The target was the chromo domain of human chromodomain-helicase-DNA-binding protein 2.

Target sequence: QIVERVIAVKTSKSTLGQTDFPAHSRKPAPSNEPEYLCKWMGLPYSECSWEDEALIGKKFQNCIDSFHSRNNSKTIPTR

Starting minibinder sequence: PSLRVRKRARKFLKEAMRYIRNGSSPIKIMYQLTSKMSLDEMRFLLRISKRVYKYSSKISKKDRENLKVFILMLDDYISYLQ

All structures and effects on binding described here were predicted by computation, not measured.

## Design 1: Positions 61 and 75

Against the starting design, Lys61Ser with Asp75His was computed to be flat for binding. Neither original residue had a steady partner. In a shifted pose, the binder's His75 lay against target Pro77 and Arg79 and hydrogen-bonded to the latter's backbone, while Ser61 grazed target Lys13. The added contacts brought no net gain, and the starting sequence remained the working design.

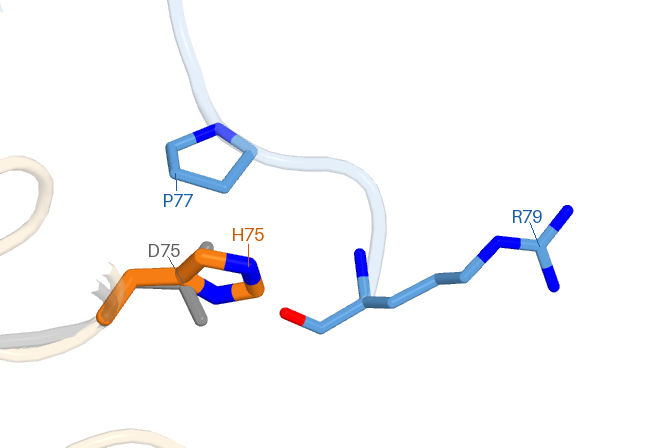
Asp75His beside target Pro77 and Arg79, with the old binder laid onto the new pose, the old side chain gray, the new one orange and target residues blue. Here and below, any dashes link polar atoms that lie close in one sampled model; the discussion ignores those that don't recur across predictions.

## Design 2: Positions 25, 50, 55 and 75

Modelling of Ser25Asp, Lys50Gln, Tyr55Asn and Asp75Met indicated impaired binding. The binder's Gln50 rested on target Pro77, which the lysine had only brushed, and Met75 just reached target Ile76. Binder positions 25 and 55 had no lasting contact before or after. These contacts did not explain the decline, and the swaps were dropped.

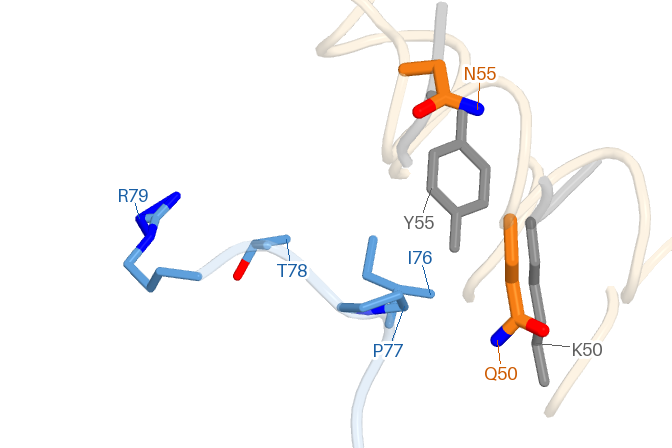
Lys50Gln and Tyr55Asn with target Ile76, Pro77, Thr78 and Arg79.

## Design 3: Positions 55, 73, 79 and 80

With Tyr55Asn, Met73Ile, Ser79Asp and Tyr80Ser, engagement with the target was expected to be preserved. The pose shifted, and in the binder's fourth helix Ile73 kept methionine's contact with target Cys48 while exchanging Leu37 for Ile7 and Tyr45. The binder's Ser80 still met target Tyr45, suggesting that an aromatic ring was dispensable at position 80. The working design was unchanged.

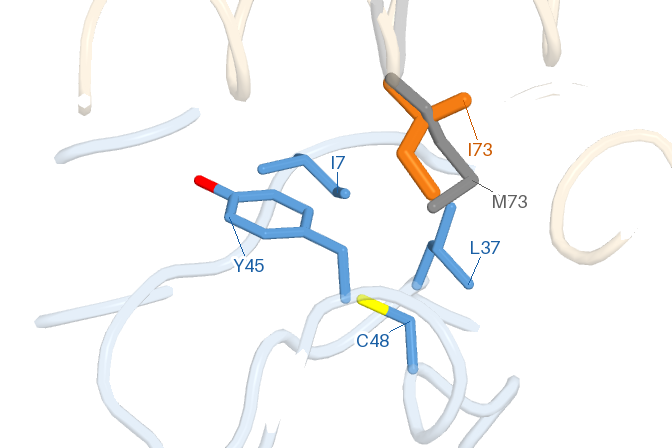
Met73Ile among target Ile7, Leu37, Tyr45 and Cys48.

## Design 4: Position 71

When Ile71Leu was introduced into the working design, predicted binding improved. In the fourth helix, isoleucine had packed against target Ile76, whereas leucine only skimmed it. Elsewhere, the binder's Asp76 added packing to its salt bridge with target Arg5. Moving the side chain's branch point may have let the helix settle differently, since the local contact alone did not explain the gain. Leu71 was carried forward.

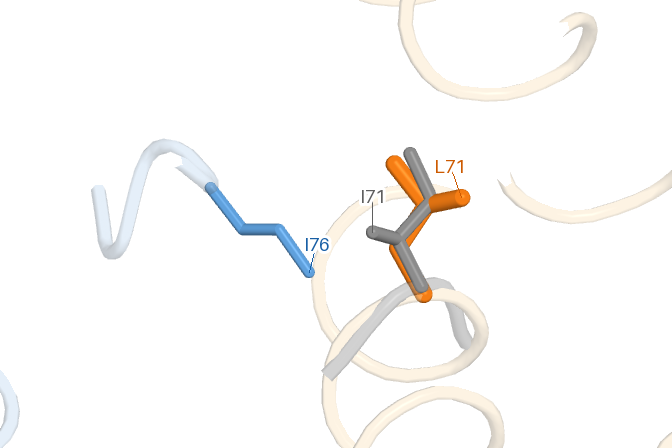
Ile71Leu next to target Ile76.

## Design 5: Positions 35 and 76

The Ser35Lys and Asp76Ser variant was predicted to be a weaker binder than the working design. The binder's Asp76 had formed a salt bridge with target Arg5, hydrogen-bonded to Tyr45, and packed on both and on Ile7. In a different pose, Ser76 instead met target Ala8 and hydrogen-bonded to the Val9 backbone, while the previously unengaged binder position 35 reached target Ile76. Leaving the old site probably contributed to the loss, though neither swap was tested alone. Both were set aside.

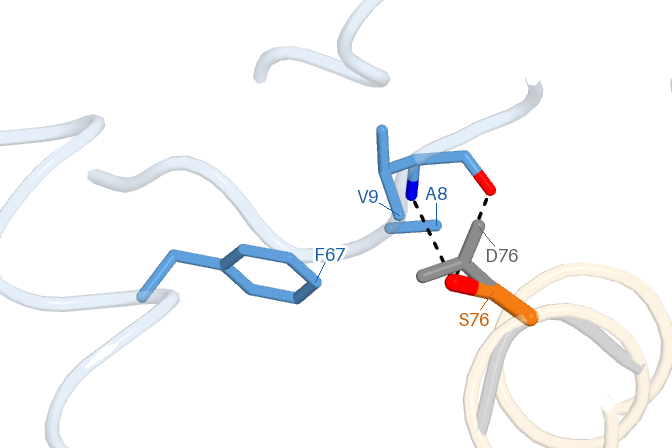
Asp76Ser with target Ala8, Val9 and Phe67, the old binder laid onto the new pose.

## Design 6: Positions 30 and 80

Binding was modelled for Met30Leu with Tyr80Asp, and the pair helped. In the binder's second helix, Leu30 settled against target Tyr45, whereas the working design's methionine had lacked a steady contact. The binder's Asp80 kept tyrosine's packing on that same ring and added a salt bridge to target Arg5, despite the like charge of nearby Glu4. Binder Asp76 also gained a backbone hydrogen bond to target Tyr45. Either the nonpolar packing or the charge pairing could have been responsible, and both swaps were kept.

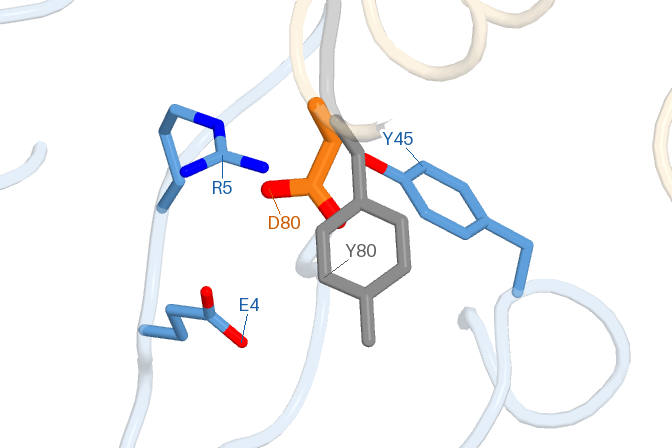
Tyr80Asp with target Glu4, Arg5 and Tyr45.

## Design 7: Position 57

The computed effect of Ser57Lys on binding was neutral. This binder loop position had no steady target contact as either serine or lysine, so the added positive charge presumably found nothing to pair with. The binder's Asp75 picked up a contact with target Ile76, without evident benefit. The swap was not retained.

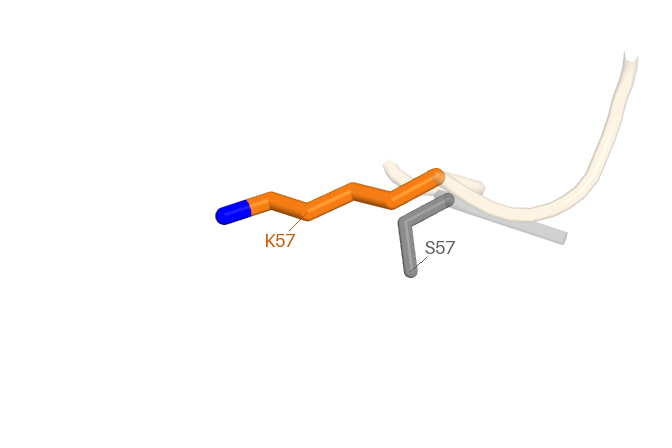
Ser57Lys, with no target residue close enough to be drawn.

## Design 8: Positions 71 and 80

For Leu71Trp with Asp80Met, the prediction was severely impaired binding. The binder's bulky Trp71 lost leucine's contact with target Ile76. Met80 still lay against target Arg5 but could form no salt bridge, and it no longer reached Tyr45. Binder Ile27 and Leu72 also parted from target Leu37 and Ala8, respectively, and the backbone hydrogen bond to target Tyr45 disappeared. Lost charge pairing, excess bulk or both may have loosened the interface. Neither swap was kept.

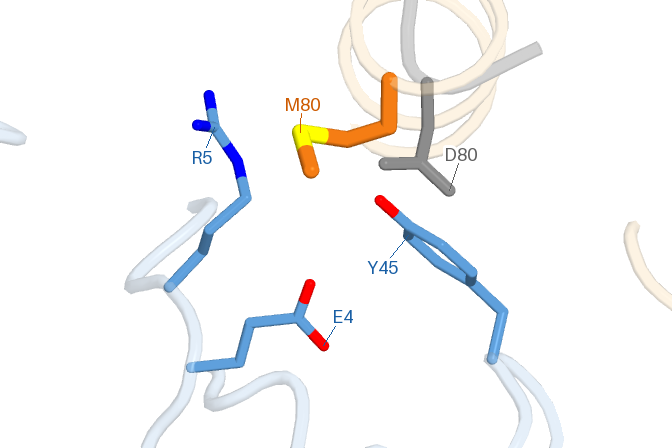
Asp80Met with target Glu4, Arg5 and Tyr45.

## Design 9: Positions 50 and 68

Once the binder took on Lys50Glu and Lys68Ala, its predicted engagement fell sharply. Both lysines had held the target's C-terminal tail: binder Lys50 lay on Ile76, while binder Lys68 packed on Thr78 and Arg79 and hydrogen-bonded to the Arg79 backbone. The variant could not be placed reliably, so its contacts were unknown. Reversing one charge and shortening the other side chain plausibly released the tail. Both lysines stayed.

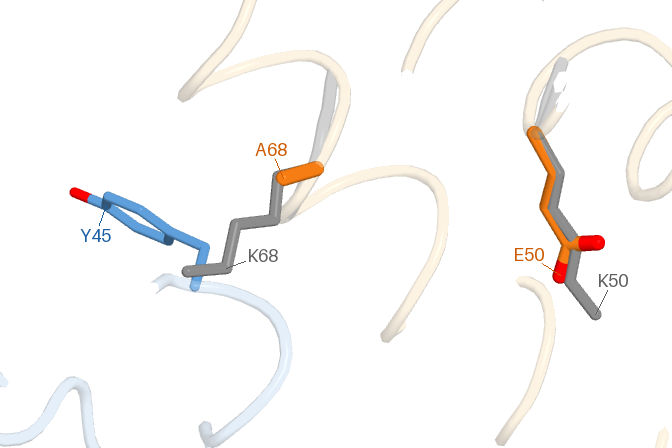
Lys68Ala and Lys50Glu with target Tyr45, the old binder laid onto the new pose.

## Design 10: Positions 30, 46, 53 and 71

When Leu30Phe, Leu46Phe, Tyr53His and Leu71Ile were introduced, modelled binding held steady. The binder's Phe30 took over leucine's packing on target Tyr45. Along the tail, binder Phe46 gained target Pro77, position 53 moved from target Pro77 to Ile76, and Ile71 only brushed the latter. Binder Lys50 added hydrogen bonds to the tail's backbone, but Ile27 left target Ser46 and Asp76 lost its backbone bond to target Tyr45. Gains and losses may have cancelled, and the working design stood.

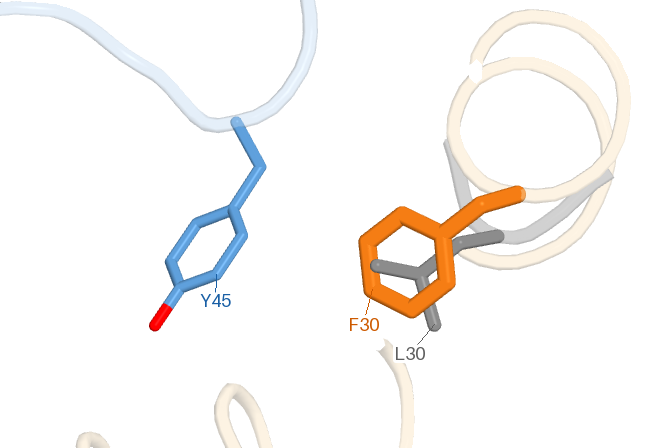
Leu30Phe beside target Tyr45.

## Design 11: Positions 27, 50, 68 and 76

Set against the working design, the variant with Ile27Trp, Lys50Tyr, Lys68Ser and Asp76Thr was a far weaker binder in the prediction. No trustworthy pose emerged. The binder's Ile27 had fitted against target Leu37, Ser46 and Cys48, where tryptophan may have been too large. The swaps also removed both tail-contacting lysines and the salt bridge from position 76 to target Arg5, so no single cause could be assigned. All were discarded.

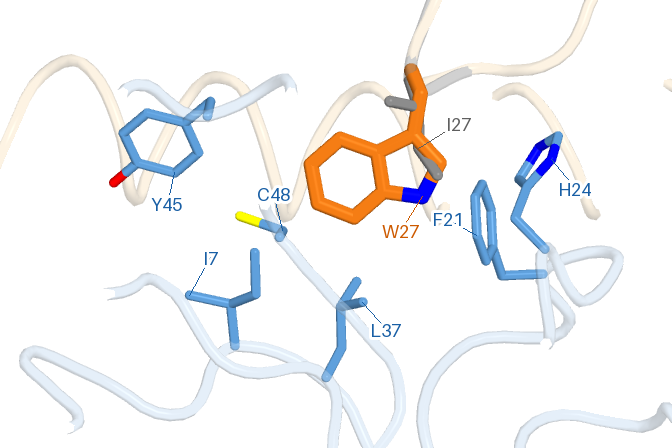
Ile27Trp with target residues including Leu37, Tyr45 and Cys48, the old binder laid onto the new pose.

## Design 12: Positions 31, 35, 71 and 76

Evaluated together, Tyr31His, Ser35Lys, Leu71Ile and Asp76Ser helped predicted binding. The binder's His31 and Ile71 kept the contacts with target Ser46 and Ile76, respectively, and Lys35 had no steady partner. Ser76 gave up target Ile7 and replaced the salt bridge to Arg5 with a hydrogen bond. It kept the hydrogen bonding to target Tyr45, to which binder Asp80 now also contributed.

Ser35Lys and Asp76Ser had fared poorly in design 5, but here serine stayed at the original site, perhaps because Asp80 now supplied a salt bridge to target Arg5. No swap could be credited alone, and all four entered the working design.

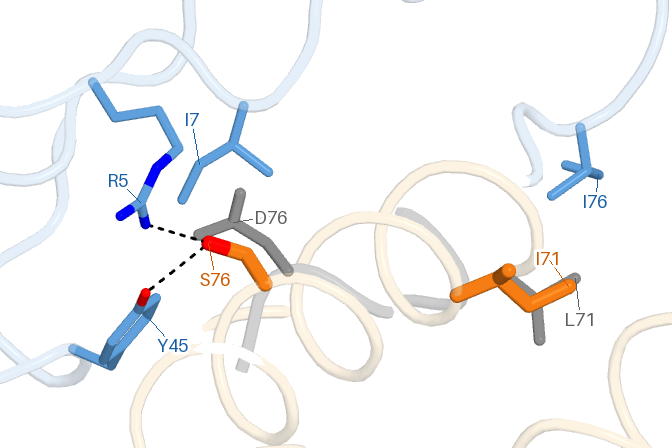
Asp76Ser and Leu71Ile with target Arg5, Ile7, Tyr45 and Ile76.

## Design 13: Position 76

The reversal Ser76Asp was computed to make little difference to binding. Aspartate regained the salt bridge with target Arg5 and the packing on Ile7, while the binder's Asp80 lost its hydrogen bond to target Tyr45. Serine and aspartate thus seemed interchangeable in this setting, suggesting that the gain in design 12 owed more to the other swaps. Ser76 remained.

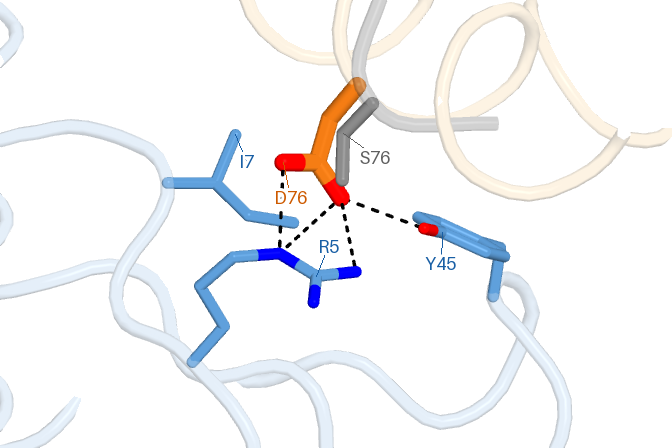
Ser76Asp with target Arg5, Ile7 and Tyr45.

## Design 14: Positions 31, 73, 77 and 80

Modelling of His31Tyr, Met73Leu, Tyr77Leu and Asp80Lys pointed to greatly impaired binding. The pose was too uncertain to supply new contacts. Lysine at binder position 80 put a positive charge where aspartate had paired with target Arg5, a plausible source of repulsion. However, the packing of binder Tyr77 on target Tyr45, and of Met73 on target Leu37 and Cys48, may also have suffered. None of the swaps was adopted.

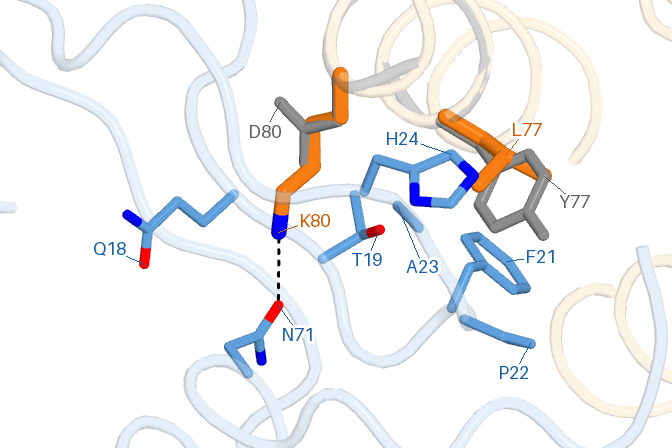
Asp80Lys and Tyr77Leu with target residues including Phe21, Pro22 and His24, the old binder laid onto the new pose.

## Design 15: Positions 30, 53, 76 and 77

With Leu30Trp, Tyr53Phe, Ser76Asn and Tyr77Trp, engagement was expected to be much poorer. Both binder tryptophans still touched target Tyr45, and Phe53 lay on target Ile76 and Pro77. Asn76 kept the backbone hydrogen bond to target Tyr45 but lost serine's other hydrogen bonds to it and to Arg5. Binder Ile27 and Met73 both lost target Cys48, which suggested that the larger rings had pushed neighbouring surfaces apart. The working design was retained.

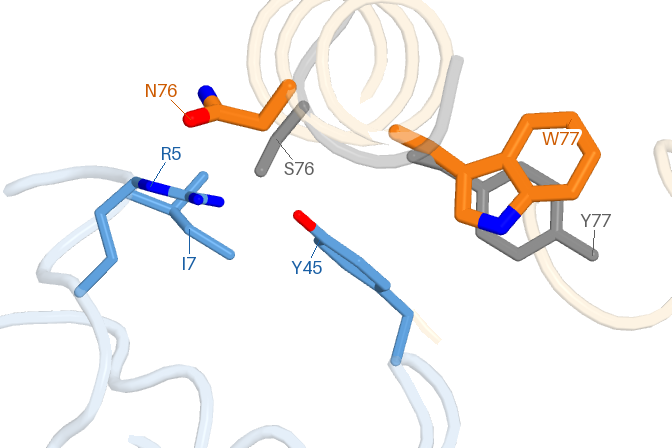
Ser76Asn and Tyr77Trp with target Arg5, Ile7 and Tyr45.

## Design 16: Position 72

When Leu72Asp was introduced, predicted binding stayed about level. The binder's leucine had packed on target Ala8 and Pro77, whereas aspartate only grazed Ile7 and Ala8. Replacing a packed nonpolar side chain with a charge is usually costly, but new hydrogen bonds from binder Lys54 and Tyr55 to the backbone of the target's tail may have compensated. The swap was not carried forward.

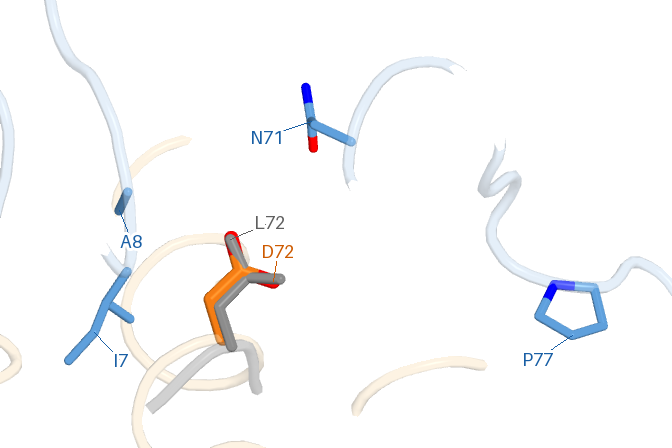
Leu72Asp with target Ile7, Ala8, Asn71 and Pro77.

## What the predictions favored

Design 12 was the best overall and was predicted to bind far better than the start. It differed by Met30Leu, Tyr31His, Ser35Lys, Asp76Ser and Tyr80Asp, position 71 having returned to isoleucine.

Final sequence: PSLRVRKRARKFLKEAMRYIRNGSSPIKILHQLTKKMSLDEMRFLLRISKRVYKYSSKISKKDRENLKVFILMLDSYISDLQ

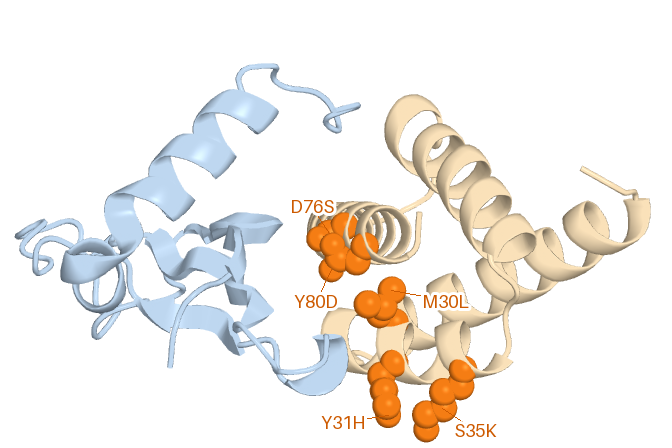
The whole final complex, with the target pale blue, the binder pale orange and side chains that differ from the start as orange spheres.

The confidently modelled final interface centred on target Tyr45 and Arg5. The predictions favored surrounding that tyrosine with leucine or phenylalanine at binder position 30 and tyrosine at 77, together with serine or aspartate at 76 for hydrogen bonding. They also favored aspartate at 80, paired with target Arg5, and serine at 76 did well only where that aspartate was present.

Beside this polar centre, medium-sized nonpolar side chains supplied the packing. Binder Ile27 and Met73 covered target Leu37 and Cys48, and binder Val69 met target Ala8 and Trp50. Histidine or tyrosine at binder position 31 lay against target Ser46. On the target's tail, Ile76 was held by binder Lys50, Tyr53, Lys68 and an isoleucine or leucine at 71, while neighbouring position 72 tolerated even aspartate.

The predictions disfavored designs that put tryptophan at binder positions 27, 30, 71 or 77, replaced Asp80 with methionine or lysine, or removed Lys50 and Lys68 together, although each warning came from combined swaps. Extra contacts along the tail repeatedly brought no net predicted gain.